Shaping a minibinder against a Cytobacillus DUF3168 protein

The target is a DUF3168 domain-containing protein from Cytobacillus, possibly a single domain of it. The site runs along the target's strand from Ser44 to Ala48, with helical Leu4 and Phe5 on one side and a surface of Val32, Phe38, Trp68 and an acidic loop on the other.

Target sequence: MTTLFNAHHLLLSQLVEDEQLSSLVRGVFDYVPEETEFPCVVLSEVVASPQRTKTNKGVQVEFSIEVWNVKTGKSEILNILDCIEALLETKQIAEDAFFISQEINSIEVLRDEETDYYQGKIKLKILMDMEEI

Starting binder, 70 residues: EIEEIRVRPSEDGKYLIIKFRGEETRIPVSDPDLLEYLEKLAKFALSRGFRFVISFFPIKELLRKRKRRQ

A model of the two together, with the target as the first chain:
């Protein structure tokens, strides 16, 4: 579906192009290079689900945005998450013709005990209208 | 219970693995028709009431490998 992939592309582009975020992270990836430096942002998952509206067929799309850093860099993760939150509150990542709503579903921070890195995670939910499914 | 079609890269990144109803199909990432195929697959899934999931490279596995090498 073109609209789903366009939303993903626009999200990636908005994160990459934001000057404040670029000053805080070593990179933003949907495919992580083997020699990735930290802190970094990773678009890790996209889930599209059918959603009926009164007038149209729709799609709920949830993006998982992850921030990763070494165990001594928890405060950097908090700053990066604040930056991403501010960006997502001001910028629409879907085309106007299909956009219904954009909402941050959750923000959390945890230490990954298996790798001993800190992870921040934002779940971004987009509701889009579709002419055809 | 909602069925899903799930897409993920292979460990070496050379293939996309598509999982549906317990079966897996591989498509080379280099396939020139890959984006068109994924678009049609997503439309099919959503039209049938299924979820369509793309899981990108799992950074945890990368970090796990780096930790073991240190």
């Amino acid at each position: 579906m073109t609209t789903l992939f366009n939303a993903h592309h626009l999200l990636l582009s908005q994160l990459v192009e934001d000057e404040q975020l670029s000053s805080l992270v070593r990179g933003v990836f949907d495919y992580v290079p083997e020699e990735t430096e930290f802190p970094c942002v990773v678009l890790s998952e996209v889930v599209a689900s059918p959603q009926r509206t009164k007038t149209n067929k729709g799609v709920q799309v949830e993006f998982s945005i992850e921030v990763w850093n070494v165990k001594t860099g928890k405060s950097e993760i908090l700053n990066i998450l604040d930056c991403i939150e501010a960006l997502l509150e001001t910028k629409q990542i879907a085309e106007d013709a299909f956009f219904i709503s954009q909402e941050i579903n959750s923000i959390e921070v945890l230490r990954d005990e298996e790798t001993d890195y800190y992870q921040g995670k934002i779940k971004l939910k987009i509701l889009m209208d579709m002419e055809e499914i | 219970e909602i069925e899903e079609i799930r897409v993920r890269p292979s460990e070496d990144g050379k293939y996309l693995i598509i999982k549906f109803r317990g079966e897996e199909t591989r498509i080379p990432v280099s396939d020139p028709d890959l984006l068109e195929y994924l678009e049609k697959l997503a439309k099919f899934a959503l039209s049938r009431g299924f979820r369509f999931v793309i899981s990108f490279f799992p950074i945890k596995e990368l970090l796990r490998k780096r930790k073991r090498r240190q």

The binder pairs its fourth strand with that target strand, resting its first helix near the target's Phe5 and its second near Trp68. All structures and outcomes here are computed, not measured. Each variant is compared with the parent, the best design so far, and changes always refer to the binder.

With V53L and I54Y, predicted binding is essentially unchanged. Both lie in the pairing strand. Tyr54 keeps isoleucine's contact with the target's Phe5 and its backbone hydrogen bond to Val46, while Leu53 touches the target's Val47 but no longer Glu45. The starting design remains the parent.

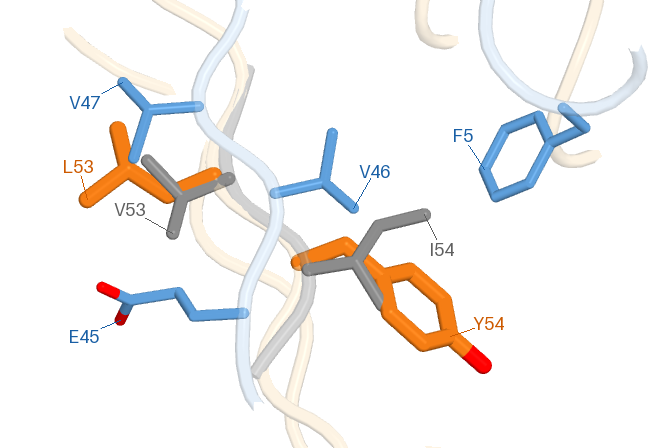
I54Y and V53L beside the target's Phe5 and Glu45 to Val47, with old side chains gray, new ones orange and target residues blue. Here and below, any dashes link polar atoms that lie close in one sampled model; the discussion ignores those that don't recur across predictions.

The variant R6W, E39L, R64Q, K67M is disfavored by the calculation. Trp6 loses arginine's salt bridge to the target's Glu45, Gln64 reduces another, with Glu114, to a hydrogen bond, and Met67 gives up a bond to that residue's backbone. Leu39 adds contact with the target's Met1. Removing positive charge near acidic residues may be the cost.

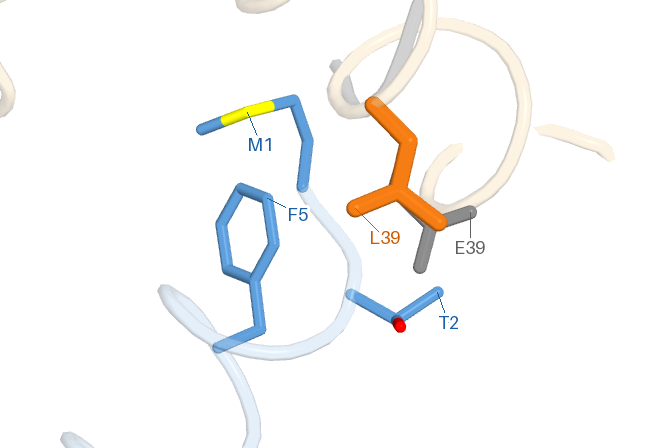
E39L with the target's Met1, Thr2 and Phe5.

Combining L35E, E39Q, F50I and R51L is predicted to impair binding. In the first helix, Leu35 rests against the target's Phe5, whereas glutamate hardly reaches it. The other changed positions keep their contacts, so replacing a greasy neighbor of that ring with a charge is a plausible cause.

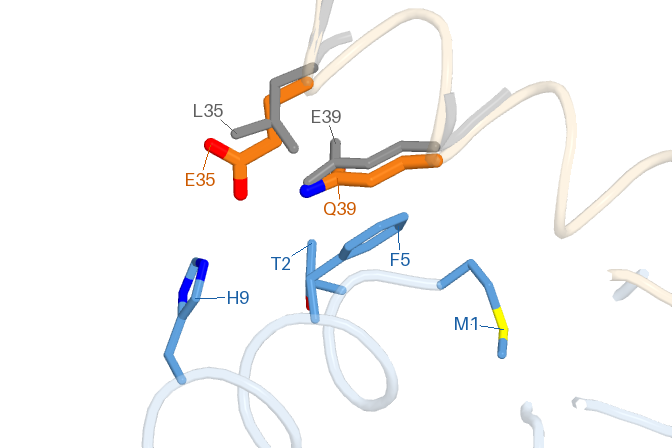
E39Q and L35E near the target's Thr2, Phe5 and His9.

F50E, V53L, K60R and R64N together are expected to reduce affinity sharply. Arg60 bridges to both Asp112 and Glu114 of the target, where lysine bridged only to Asp112, but the short Asn64 loses its salt bridge to Glu114. Glu50, like the phenylalanine before it, only grazes the target. These contacts do not readily explain so large a drop.

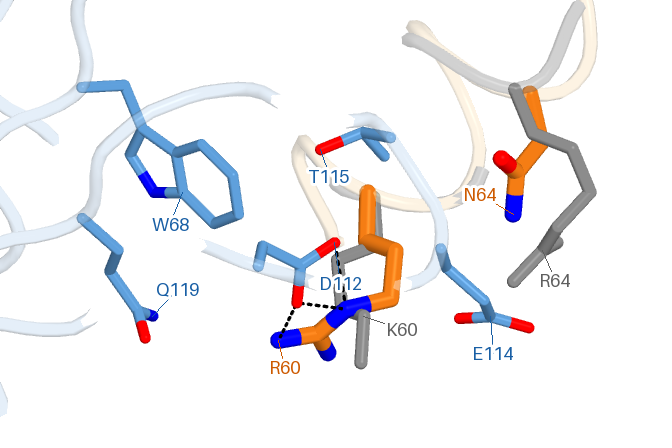
K60R and R64N by the target's Trp68, Asp112 and Glu114.

A variant with I54Y, S55K, K60R and L62W is more likely to bind, by the model, and becomes the parent. In the second helix, Trp62 lies against the target's Val32 and Thr36, where leucine met Val32 and Glu34, and Arg60 keeps the bridge to Asp112. Tyr54 preserves its position's contacts, though Lys55 forfeits serine's hydrogen bond to the target's Glu45. The binder's Phe57 also spreads onto the target's Phe29, Val32 and Pro33. Fuller hydrophobic packing there may explain the gain, but no single change can be credited.

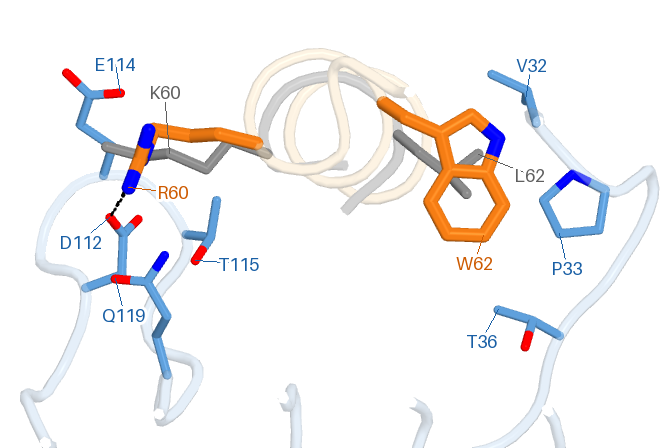
K60R and L62W with the target's Val32, Pro33, Thr36 and Asp112.

For L46W with Y54I, the predicted effect is negative. Leu46, in the first helix, fits among the target's Ala48, Ser49, Pro50 and Val59. Tryptophan keeps only Pro50 of these and shifts toward Lys57 and Met130, suggesting it is too bulky. Ile54 still meets the target's Phe5, but the binder's Phe57 loses its backbone bond to Ser44.

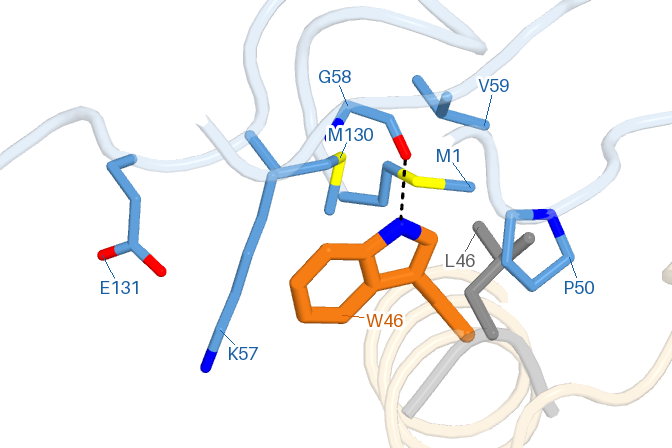
L46W near the target's Pro50, Lys57, Gly58 and Met130.

The set R6S, E39R, I59A and W62Y is expected to lower affinity. The second helix's packing thins: Ala59 keeps the target's Trp68 but loses Val42, and Tyr62 keeps Val32 but loses Thr36. Arg39 leaves the target's Phe5 for Thr2, and Ser6 cannot hold Glu45. Smaller side chains probably leave the hydrophobic surface less well covered.

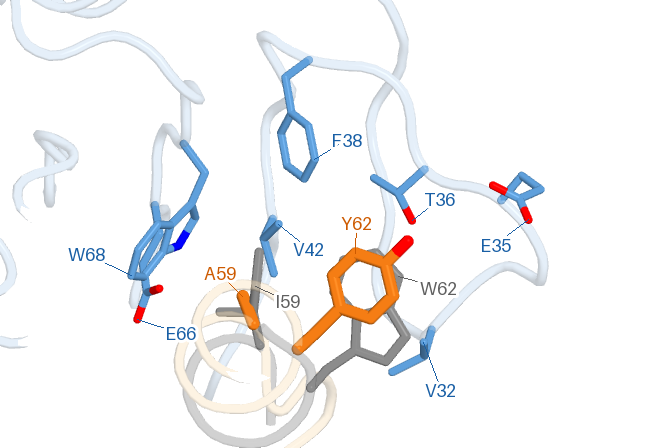
W62Y and I59A with the target's Val32, Thr36, Val42 and Trp68.

V53F plus R60N is less likely to bind, according to the model. Phe53 meets the target's Glu45 and Val47 just as valine does. Asn60, short and neutral, loses the salt bridge to the target's Asp112, making it the likelier culprit.

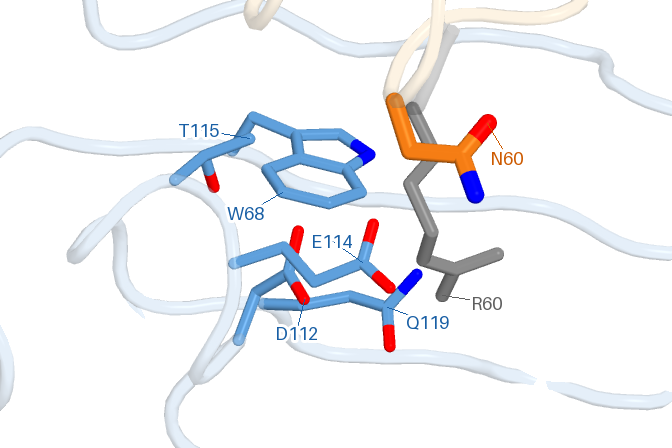
R60N beside the target's Asp112 and Thr115.

L35N, F50S, F52E and Y54A are predicted to impair binding severely. The model can no longer place the binder with confidence, so there are no new contacts to read. In the parent, Leu35, Phe52 and Tyr54 all press on the target's Phe5, and the latter two pair with its strand. Stripping this hydrophobic cluster probably removes an anchor, and may destabilize the binder itself.

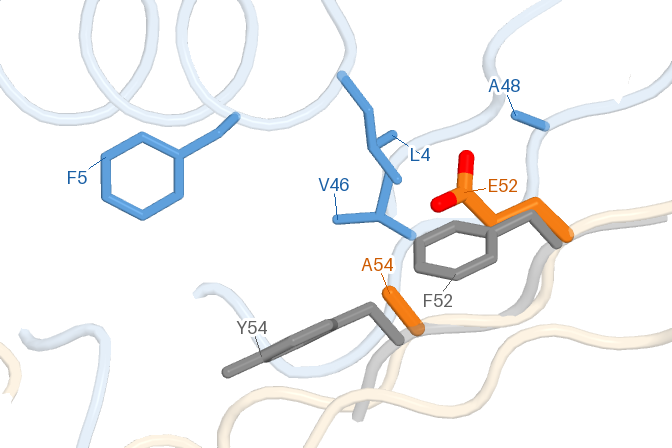
F52E and Y54A with the target's Leu4, Phe5, Val46 and Ala48.

The calculation disfavors E39Y with L63F. Tyr39 moves from the target's Phe5 to Met1 and Thr2, and the binder's Leu35 also loses Phe5. Phe63 has the same target neighbors as leucine: Phe38, Trp68, Thr115 and Tyr117. Poorer cover of Phe5 or a crowded pocket could be responsible.

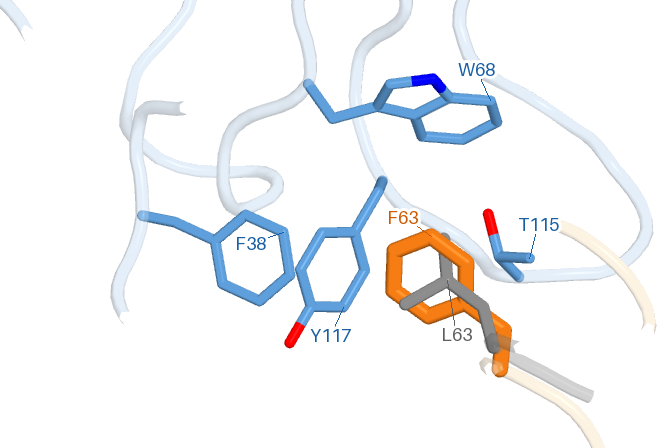
L63F among the target's Phe38, Trp68, Thr115 and Tyr117.

Pairing L38F with R60K has a negative predicted effect. The binder's Phe38 still touches the target's Phe5, and Lys60 still bridges to Asp112. However, the binder's Phe52 loses Phe5 and its Phe57 loses the backbone bond to Ser44, so the larger ring at 38 may disturb the strand pairing.

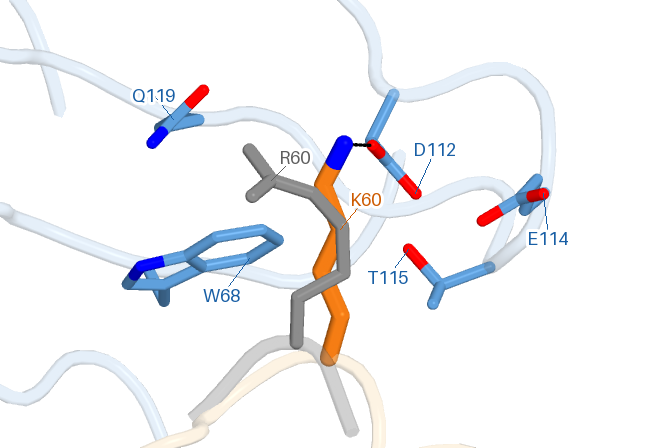
R60K with the target's Trp68 and Asp112.

L46E and F57L are expected to weaken binding. The charged Glu46 all but abandons leucine's place by the target's Pro50 and Val59, a surface that probably prefers a nonpolar partner. Leu57, in the loop after the pairing strand, keeps the target's Tyr31, Val32 and Val42 but loses Phe29, Pro33 and the backbone bond to Ser44.

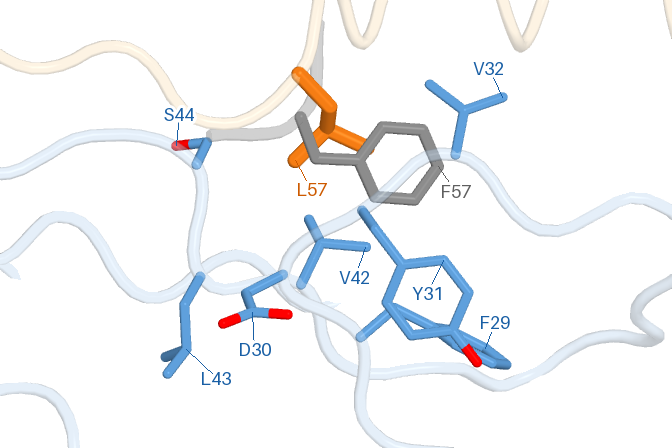
F57L near the target's Phe29, Tyr31, Val32, Val42 and Ser44.

K43V with F56Y makes no clear difference to the prediction, so the parent stays. Val43 picks up the target's Ile133, where lysine only brushed Met1. Tyr56 retains phenylalanine's contacts with the target's His8, Asp30 and Val46 and its backbone bond to Ser44, suggesting room for a hydroxyl.

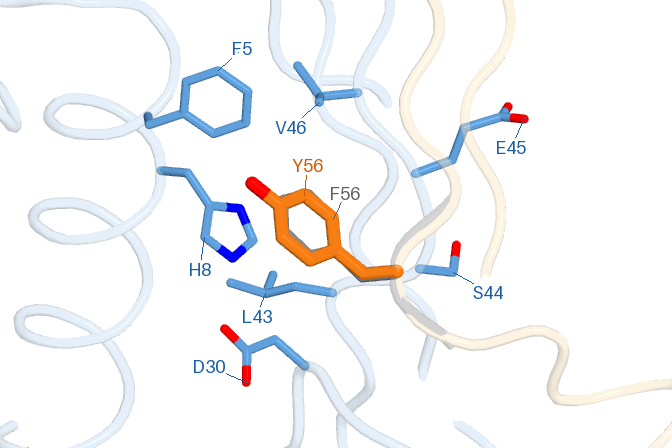
F56Y with the target's His8, Asp30, Ser44 and Val46.

The calculation is also indifferent to L46V with R64K, and neither is kept. The binder's Val46 holds all of leucine's target neighbors and adds Met130, while Lys64 maintains the salt bridge to Glu114. Both preserve the original chemistry, which probably explains the tolerance.

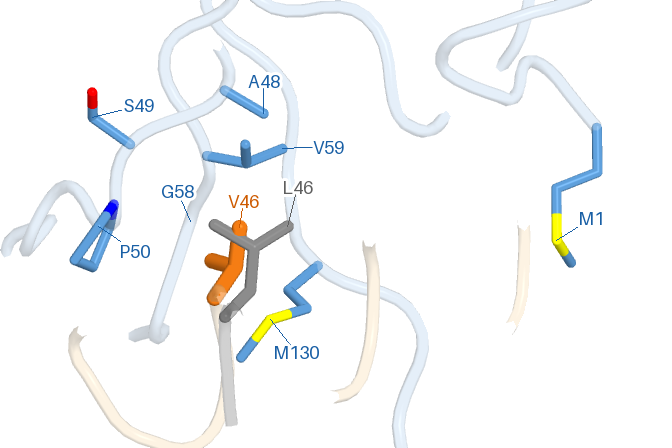
L46V among the target's Ala48, Ser49, Pro50, Val59 and Met130.

V29E with F57V is predicted to improve binding, and this variant becomes the parent. Position 29, in a loop, has no stable target contact before or after. Val57 gives up the target's Phe29, Val32 and Pro33, but keeps Tyr31, Val42 and the backbone bond to Ser44, and now packs against Asp30 and Ser44. The binder's Pro58 takes over Val32. Valine's preference for extended backbones may suit the end of the paired strand, though Glu29 could contribute indirectly.

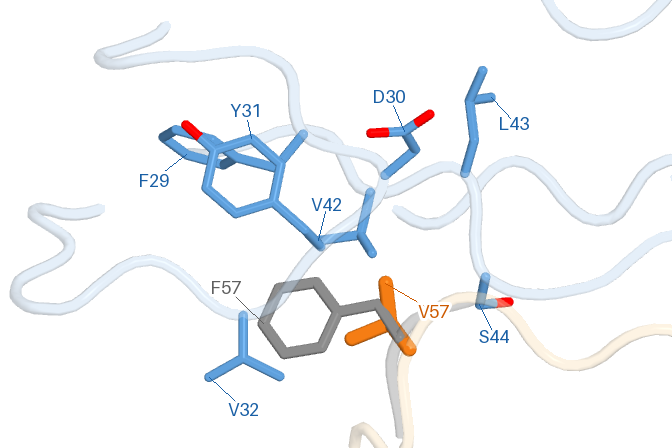
F57V with the target's Asp30, Tyr31, Val42 and Ser44.

I59M and K67A leave expected affinity about level and are not carried forward. Met59 adds the target's Phe38 to isoleucine's contacts with Val42 and Trp68, while Ala67 loses Thr115 and a salt bridge to Asp116. The effects may cancel, or both may be small.

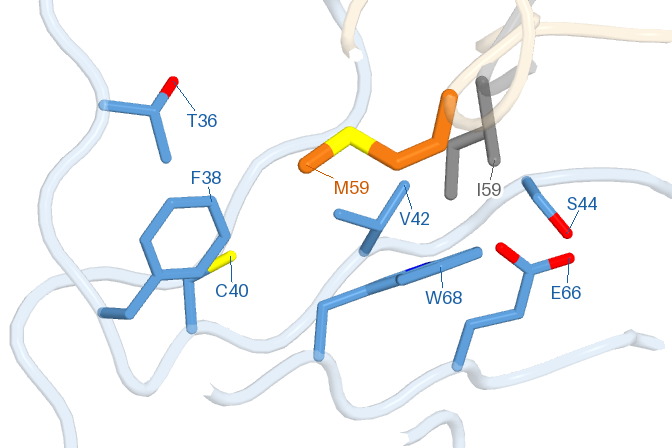
I59M beside the target's Phe38, Val42 and Trp68.

The best design overall is the V29E, F57V variant, which also carries I54Y, S55K, K60R and L62W. The calculation favors it over the start and models its interface confidently.

Final sequence: EIEEIRVRPSEDGKYLIIKFRGEETRIPESDPDLLEYLEKLAKFALSRGFRFVYKFVPIREWLRKRKRRQ

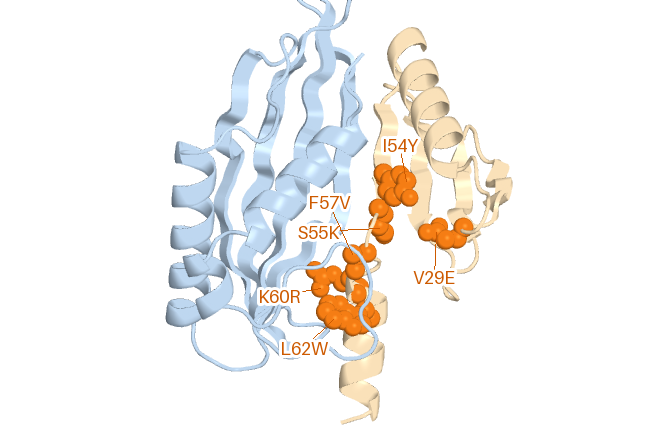
The final complex, with the target pale blue, the binder pale orange and side chains that differ from the start as orange spheres.

The predictions favor a binder that pairs with the target's strand through positions 52, 54, 56 and 57 and surrounds the target's Phe5 with hydrophobic residues: leucine at 35 and 38, phenylalanine at 52, and tyrosine or isoleucine at 54. Position 46 suits a modest aliphatic side chain, 56 an aromatic and 57 valine. On the second helix, they favor isoleucine or methionine at 59, tryptophan at 62 and leucine at 63, with long, positive side chains at 60 and 64 facing the target's Asp112 and Glu114. The bridge from Arg6 appears dispensable.

They disfavor small or polar replacements in the cluster around Phe5, bulk or charge at 46, smaller side chains at 59 and 62, and neutral ones at 60 and 64. Because every variant combines changes, each of these preferences is an inference.